The target was a DUF4116 domain-containing protein from Sneathia, possibly a single domain of it.

Target sequence: MNWANKKEVIQELKINGEALKYASPNLQDNKEVVITAVSNTALAITYASTRLKDDDNIMNIVIKNNPFAILYFSQRLKEKYREKNIKQALNYTLEELRYKRQQLINKINEINNELNEITISVYKIKLQEINNEIERNGEKRDE

Starting minibinder sequence: MSLRDELINIAAAIAFEFGDDDDIEEAARFYDELKDVDDISEIIEELKKFLNRVFDNFERRRSQ

The two are predicted to dock like this:
């Protein structure tokens, strides 16, 4: 792999965005290369140049896929995004806020119930396998 | 979408829409934990506590 060759690096980044860390500094500062990497793996942004960590278009791509990546962008972009979110959140009435809160709690409870059902199903399969093994080995009764 | 991915999206929604920078960093730790743990049910109660704390703080800030 020639890590200074744009075409070769892009092909690798399509299947492994983390490979951006091996790319030459010039390619880590190349917008097409970085977009390819972060489209595969959002946290590949950590290996991009400081200039591209201040790029609004790259931020919009990364945040869509992994909003926690905002922590790796420039202070300017973090402040801009926080101001937008505060304005949007202040538009909720108290009643709407409490409804949204309850919807999220209900969703977490639904996920928890589904996890419990999966766990129970796994244990039922394991118990059946154990019971089959016991029956195959046979047990004497009247000795 | 996996149940793990759904929990990640909920943590992101809570932190991103209603949290401050500290809440976003705490939510990022949930993202890291959910990648690493085998039994994600261990995270459920912590996520509920996080949700309630973020909403309580947001409501408090609005009334001040």
């Amino acid at each position: 792999m020639n890590w200074a060759n744009k075409k070769e690096v892009i092909q690798e980044l399509k299947i492994n965005g983390e490979a951006l860390k091996y790319a030459s500094p010039n390619l880590q500062d190349n917008k097409e290369v970085v977009i390819t990497a972060v489209s595969n793996t959002a946290l590949a942004i950590t290996y991009a140049s400081t200039r591209l960590k201040d790029d609004d278009n790259i931020m919009n791509i990364v945040i869509k896929n992994n909003p926690f990546a905002i922590l790796y962008f420039s202070q300017r972009l973090k402040e801009k995004y926080r101001e937008k979110n505060i304005k949007q959140a202040l538009n909720y009435t108290l009643e709407e806020l409490r409804y949204k809160r309850q919807q999220l709690i209900n969703k977490i409870n639904e996920i928890n119930n589904e996890l419990n059902e999966i766990t129970i199903s796994v244990y039922k399969i394991k118990l059946q396998e154990i019971n089959n093994e016991i029956e195959r080995n046979g047990e004497k009764r009247d000795e | 979408m996996s149940l793990r991915d759904e929990l990640i999206n909920i943590a992101a929604a809570i932190a991103f829409e209603f949290g401050d920078d500290d809440d976003i960093e705490e939510a990022a730790r949930f993202y890291d934990e959910l990648k690493d743990v085998d039994d994600i049910s261990e995270i459920i109660e912590e996520l509920k506590k996080f949700l309630n704390r973020v909403f309580d703080n947001f409501e408090r800030r609005r009334s001040q």

All structures and binding effects described here are model predictions, and none is an experimental finding.

The first candidate carried E25K/L51V/E59A. Binder Glu25 had rested against target Leu71, Leu51 against target Leu104 and Ile105, and Glu59 against target Leu94 and Leu97 while forming a salt bridge with Arg101. The predicted change in binding was a decrease. Val51 kept its neighbours, but Lys25 made no lasting contact and Ala59 only grazed Leu94. The lost salt bridge was a plausible cause, though no edit was tested separately.

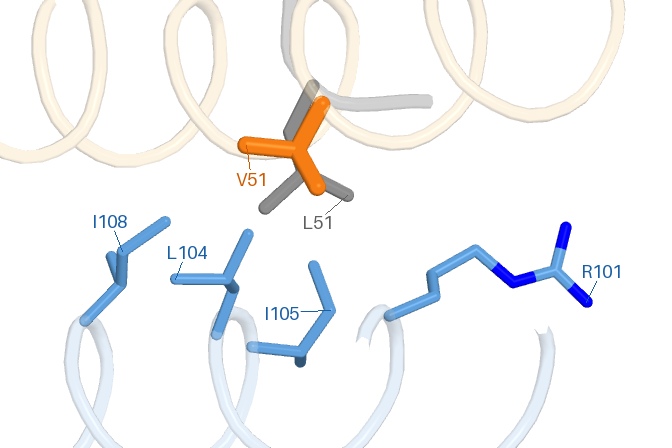
L51V beside target Arg101, Leu104, Ile105 and Ile108, with the old side chain gray, the new one orange and target residues blue. Dashes in these pictures mark polar contacts in a single prediction; the text follows the consensus of the predictions, so the two can differ.

Next came A12L/D21E/F55W. Binder Ala12 had sat against target Pro67 and Phe68, Asp21 had paired with target Arg82, and Phe55 had lain across target Leu97, Arg101 and Leu104. Together the edits sharply lowered predicted affinity, and the complex could not be modelled reliably. Each enlarged a side chain already touching the target, so crowding may have been responsible.

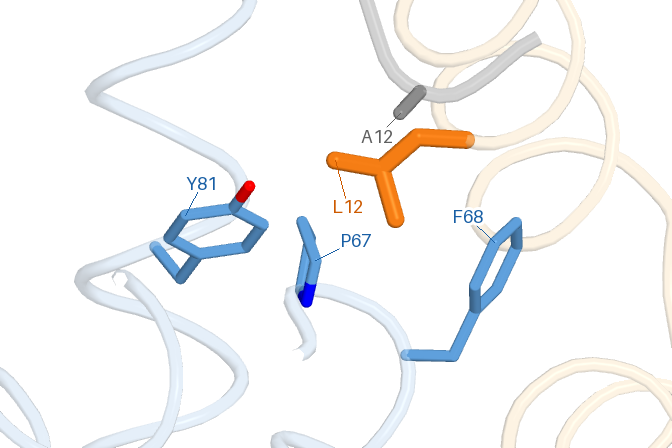
A12L with target Pro67, Phe68 and Tyr81.

F18K replaced a binder ring nestled among target Ala89, Tyr92, Leu97 and Lys100. Predicted binding fell far below that of the working design, still the starting sequence, and no dependable binding geometry emerged. Lysine probably suited this site poorly because it removed a broad nonpolar surface and brought a positive charge near target Lys100.

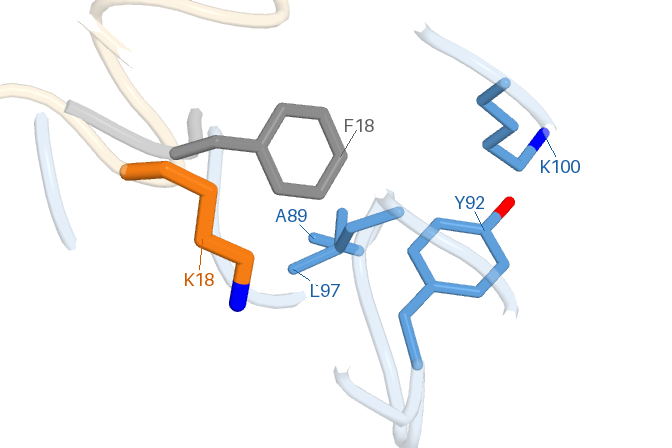
F18K with target Ala89, Tyr92, Leu97 and Lys100.

F16A/I44N altered the first and third helices. Binder Phe16 had contacted target Pro67, Ile70 and Tyr81, with a backbone hydrogen bond to Asn85, while Ile44 had met target Ile108 and Asn112. The result was a large predicted loss, with the binder's placement left uncertain. Both edits removed hydrophobic surface, and either could have accounted for it.

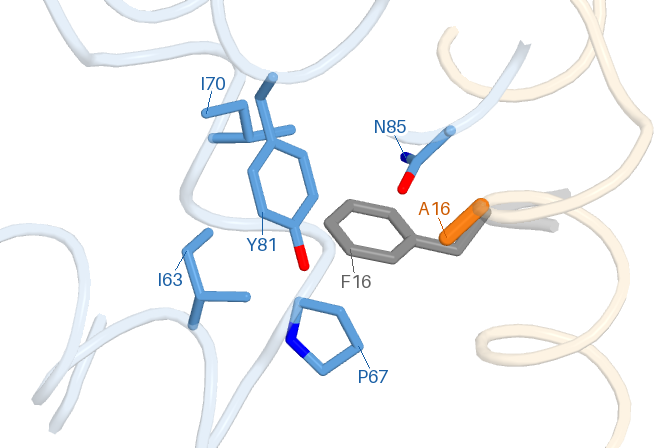
F16A laid onto the earlier design's pose, with target Ile63, Pro67, Ile70, Tyr81 and Asn85.

A12G/A13N changed neighbouring alanines in the first helix. Binder Ala12 had touched target Pro67 and Phe68, whereas Ala13 had no steady partner. The pair increased predicted affinity and became the working design. Gly12 only brushed its former partners, and Asn13 brushed Pro67. Elsewhere, binder Leu7 reached target Ile108, Ile14 reached Leu104, and Phe16 traded Tyr81 for packing against Asn85. The helix may have settled differently, but the contacts did not single out either edit.

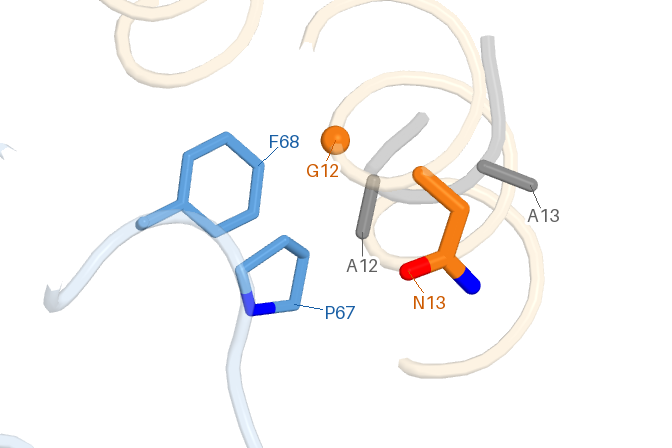
A12G and A13N with target Pro67 and Phe68.

L3G/L7Q changed the start of that helix, where binder Leu3 had lain against target Ile111, Glu114 and Leu115, and Leu7 against target Ile108 and Ile111. Modelled binding dropped steeply from the working design, leaving no trustworthy pose. Glycine has no side chain and glutamine is polar, so the pair probably left this largely hydrophobic stretch of the target poorly covered.

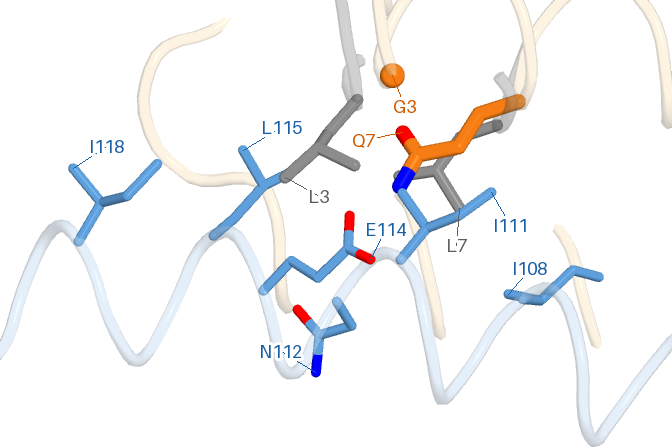
L7Q and L3G with target Ile108, Ile111, Asn112, Glu114, Leu115 and Ile118.

D20W/L51W introduced tryptophans at binder Asp20, a loop residue that had skimmed target Arg82, and Leu51, which had contacted target Leu104. The predicted effect was a large decrease, and the model could not place the binder with confidence. An indole ring may have been too bulky at position 51, although the loop edit could also have been responsible.

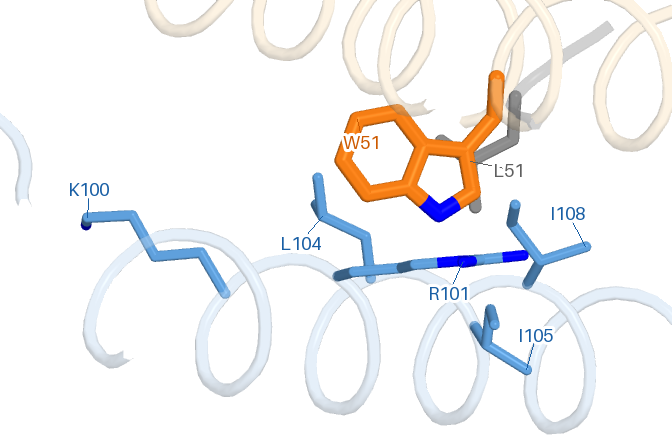
L51W with target Lys100, Arg101, Leu104, Ile105 and Ile108.

I24K edited the second helix, where binder Ile24 had by then settled against target Phe68, Ile70 and Leu71. This change alone greatly reduced predicted affinity and gave no reliable complex. Those neighbours were all nonpolar, so the likely cost was placing a charge where little could compensate for the water it shed.

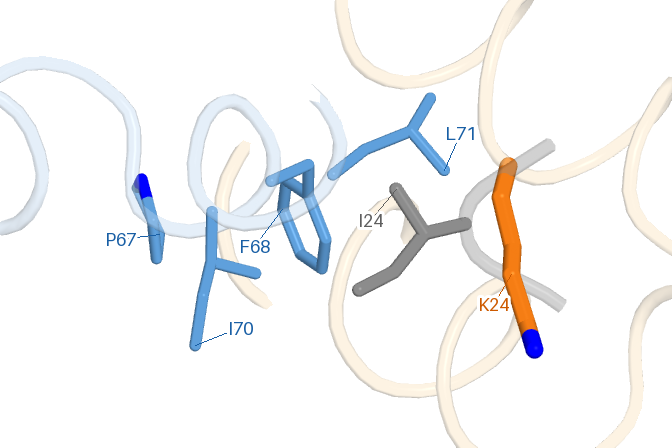
I24K with target Pro67, Phe68, Ile70 and Leu71.

In R4L/N13Y/D21Y, binder Arg4 had leaned on target Leu115, Asn13 had grazed target Pro67, and Asp21 was now only loosely touching target Leu71 and Lys78. Predicted binding was down against the working design. Leu4 scarcely reached Leu115, Tyr13 met target Leu104, and Tyr21 hydrogen-bonded to target Gln75. Binder Ile14 lost Leu104, suggesting that Tyr13 had displaced an existing contact.

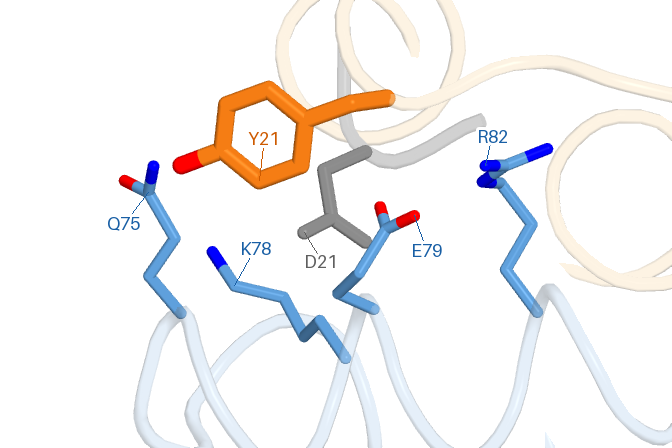
D21Y with target Gln75, Lys78, Glu79 and Arg82.

I40P changed a binder residue that had rested on target Leu115. Predicted binding was essentially unchanged, and the edit was not carried forward. Pro40 kept the contact, while some contacts of binder Leu7 and Phe16 shifted. Proline was probably tolerated because it sat near the start of the third helix, where its missing backbone hydrogen matters little.

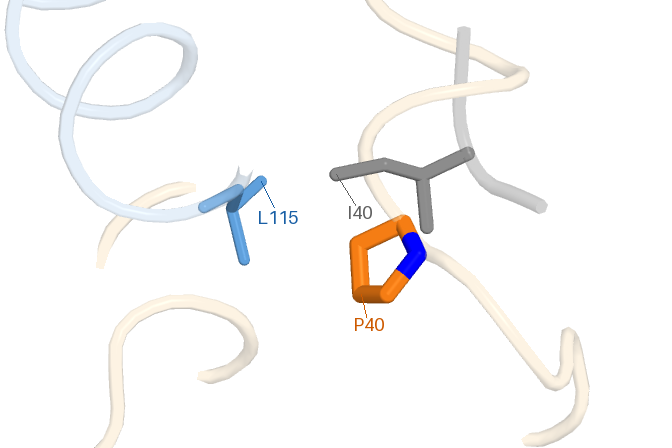
I40P with target Leu115, the old binder laid onto the new pose.

E25Q removed the charge from binder Glu25, which had lain beside target Leu71. It did not appreciably alter predicted affinity, so the working design stayed as it was. Gln25 touched the same leucine, suggesting that the contact relied on the side chain's carbon atoms and did not need a negative charge.

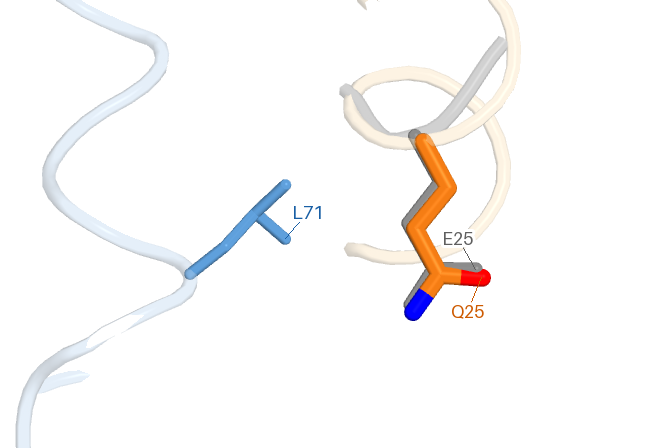
E25Q with target Leu71.

F55Y added a hydroxyl to the binder ring lying across target Leu97, Arg101 and Leu104. Binding was predicted to be weaker than in the working design. Tyr55 kept those neighbours, and binder Glu59 even gained a salt bridge with target Arg98, so the contacts did not explain the decline. The hydroxyl may have been partly buried without a hydrogen-bonding partner.

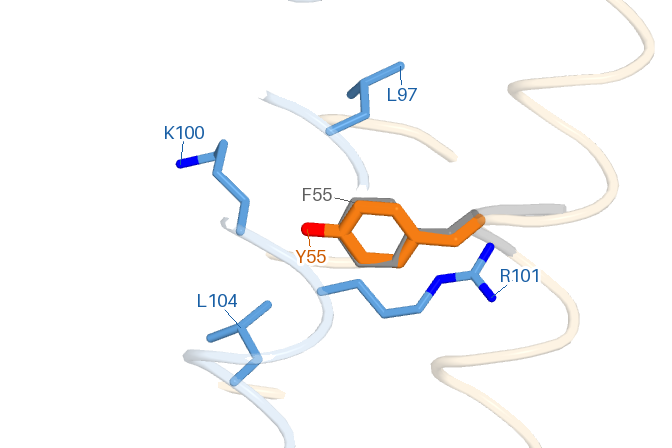
F55Y with target Leu97, Lys100, Arg101 and Leu104.

L3G/I40T/F55H touched both ends of the interface. Binder Leu3 had covered target Ile111, Glu114 and Leu115, Ile40 had shared Leu115, and Phe55 had spanned target Leu97, Arg101 and Leu104. The predicted change was a steep decrease, with no convincing docked structure. Every replacement was smaller or more polar, so lost hydrophobic contact was a likely cause.

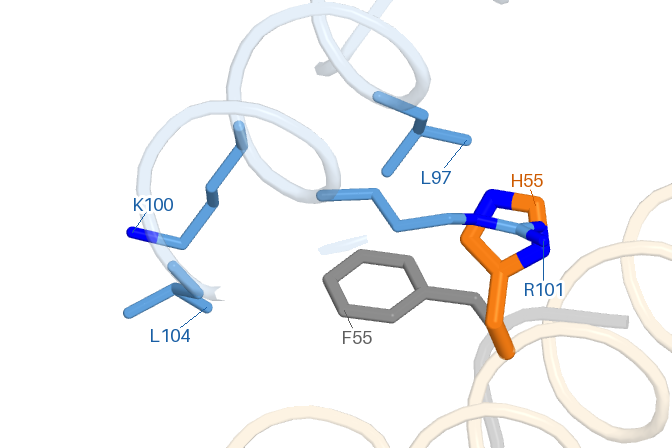
F55H laid onto the earlier design's pose, with target Leu97, Lys100, Arg101 and Leu104.

I10A/I14M/F55L exchanged nonpolar residues for other nonpolar ones. Binder Ile10 had contacted target Lys107 and Ile108, Ile14 had met target Leu104, and Phe55 had occupied its site by target Leu97, Arg101 and Leu104. Predicted affinity fell markedly, and the binder's position became uncertain. Size and shape apparently mattered as well as hydrophobicity, though the edits could not be separated.

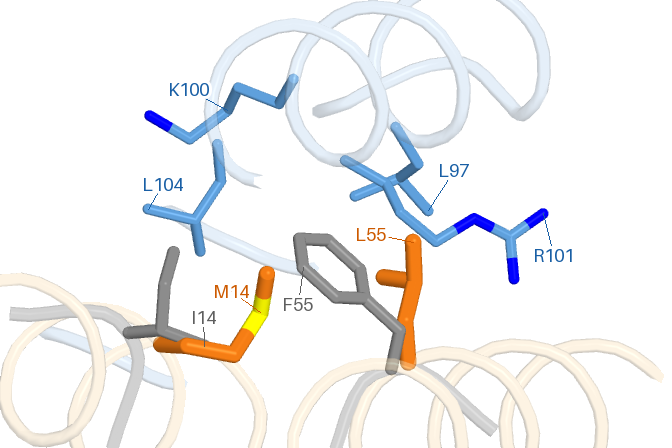
F55L and I14M with target Leu97, Lys100, Arg101 and Leu104.

In G12P/I14E/K48I, binder Gly12 had skimmed target Pro67 and Phe68, Ile14 had touched target Leu104, and Lys48 had lain along target Ile108 while hydrogen-bonding to Asn109. Predicted binding was far below that of the working design. Pro12 met Phe68, Glu14 stayed by Leu104, and Ile48 contacted target Ile105 and Ile108 but lost the hydrogen bond. Binder Ile8 and Ile10 also lost contacts. A mid-helix proline and a charge beside a leucine were both plausible liabilities.

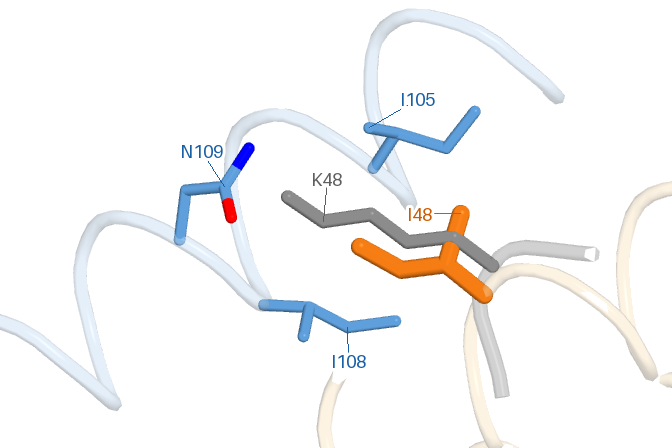
K48I with target Ile105, Ile108 and Asn109.

A11L enlarged binder Ala11, which had made no steady target contact. The predicted change in binding was an increase, and the edit joined A12G/A13N in the working design. Leu11 reached target Phe68, as did binder Phe16, and binder Asn9 gained a hydrogen bond to the backbone of target Lys64. Although a few other contacts were lost, the longer side chain probably helped by burying more of the Phe68 ring.

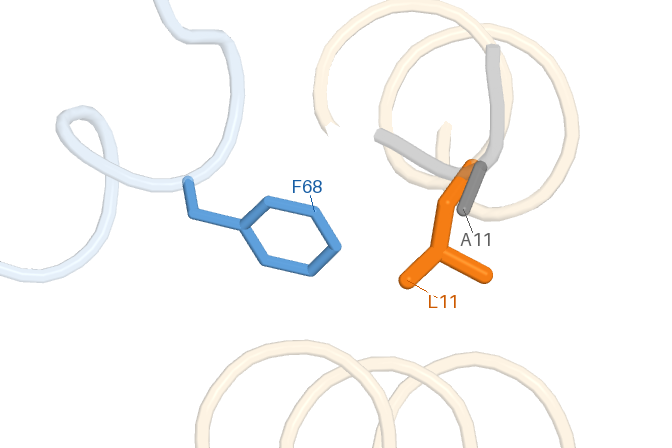
A11L with target Phe68.

N9D/D21K altered binder Asn9, with its new bond to the target Lys64 backbone, and Asp21, which was again paired with target Arg82. The edits lowered predicted affinity. Asp9 only brushed target Pro67 and Lys107, while Lys21 formed a salt bridge with target Glu79 instead. Aspartate cannot donate a side-chain hydrogen bond as asparagine does, and the replacement salt bridge apparently did not make up for the losses.

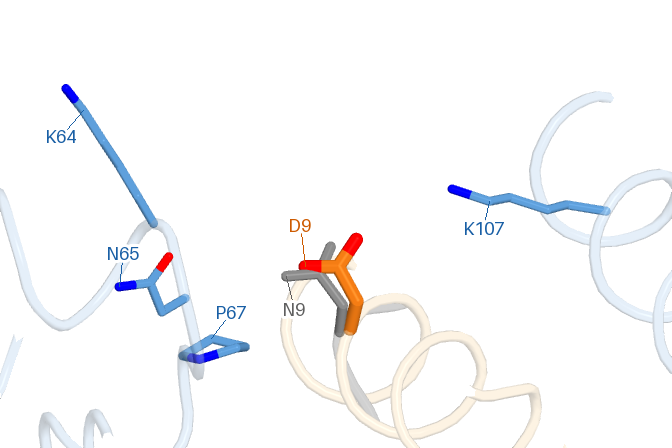
N9D with target Lys64, Asn65, Pro67 and Lys107.

In E6Q/I14V/I40P, binder Glu6 had formed a salt bridge with target Lys107, Ile14 had contacted target Leu104, and Ile40 had rested on target Leu115. Predicted binding rose above that of the working design, and all three edits were kept. Gln6 lay against target Ile111, Val14 only grazed Leu104, and Pro40 retained Leu115. Binder Glu17 gained a hydrogen bond to target Gln88 and Glu59 a salt bridge with Arg98, while Asn52 lost its bond to Arg101. I40P alone had been neutral in an earlier background, hinting that the other edits or their combination mattered.

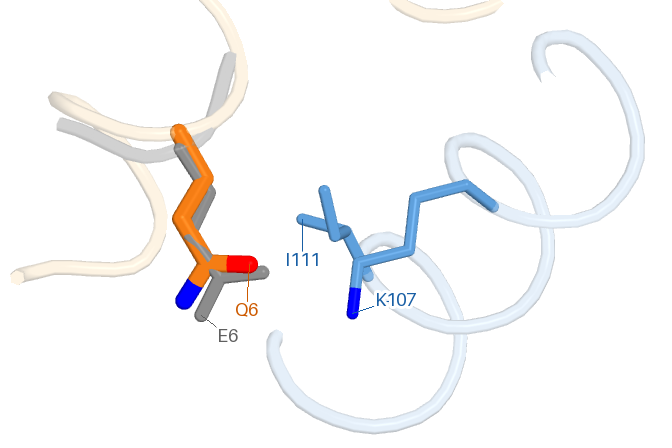
E6Q with target Lys107 and Ile111.

That candidate was the best overall. It carried E6Q/A11L/A12G/A13N/I14V/I40P, had a confidently modelled interface, and was predicted to bind far better than the start.

Final sequence: MSLRDQLINILGNVAFEFGDDDDIEEAARFYDELKDVDDPSEIIEELKKFLNRVFDNFERRRSQ

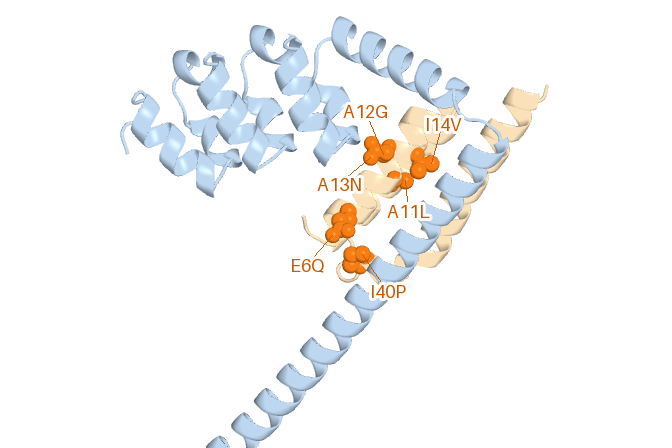
The final complex, with the target pale blue, the binder pale orange and the side chains that differ from the start as orange spheres.

The predictions favored a binder that covered the target's hydrophobic surfaces with well-fitted side chains. Single edits supported phenylalanine at binder position 18, among target Ala89, Tyr92, Leu97 and Lys100, and at 55, across Leu97, Arg101 and Leu104. They also supported leucine at 11 against target Phe68, and isoleucine over lysine at 24. Combined edits suggested keeping binder Phe16 by target Pro67, Ile70 and Tyr81, and Leu3, Leu7, Ile10, Ile44 and Leu51 facing the target helix from Leu104 to Leu115.

The polar contacts that appeared worth preserving were binder Asn9 with the target Lys64 backbone, Asp21 with Arg82, Lys48 with Asn109, and Glu59 with Arg98 and Arg101, though none was tested alone. Binder positions 25 and 40 tolerated glutamine and proline respectively, and the Glu6 salt bridge was dispensable. The predictions disfavored lysine at 18 or 24 and even an added hydroxyl at 55. With less certainty, they argued against trimming the main hydrophobic residues, placing leucine or proline at 12, or putting tryptophan at 51.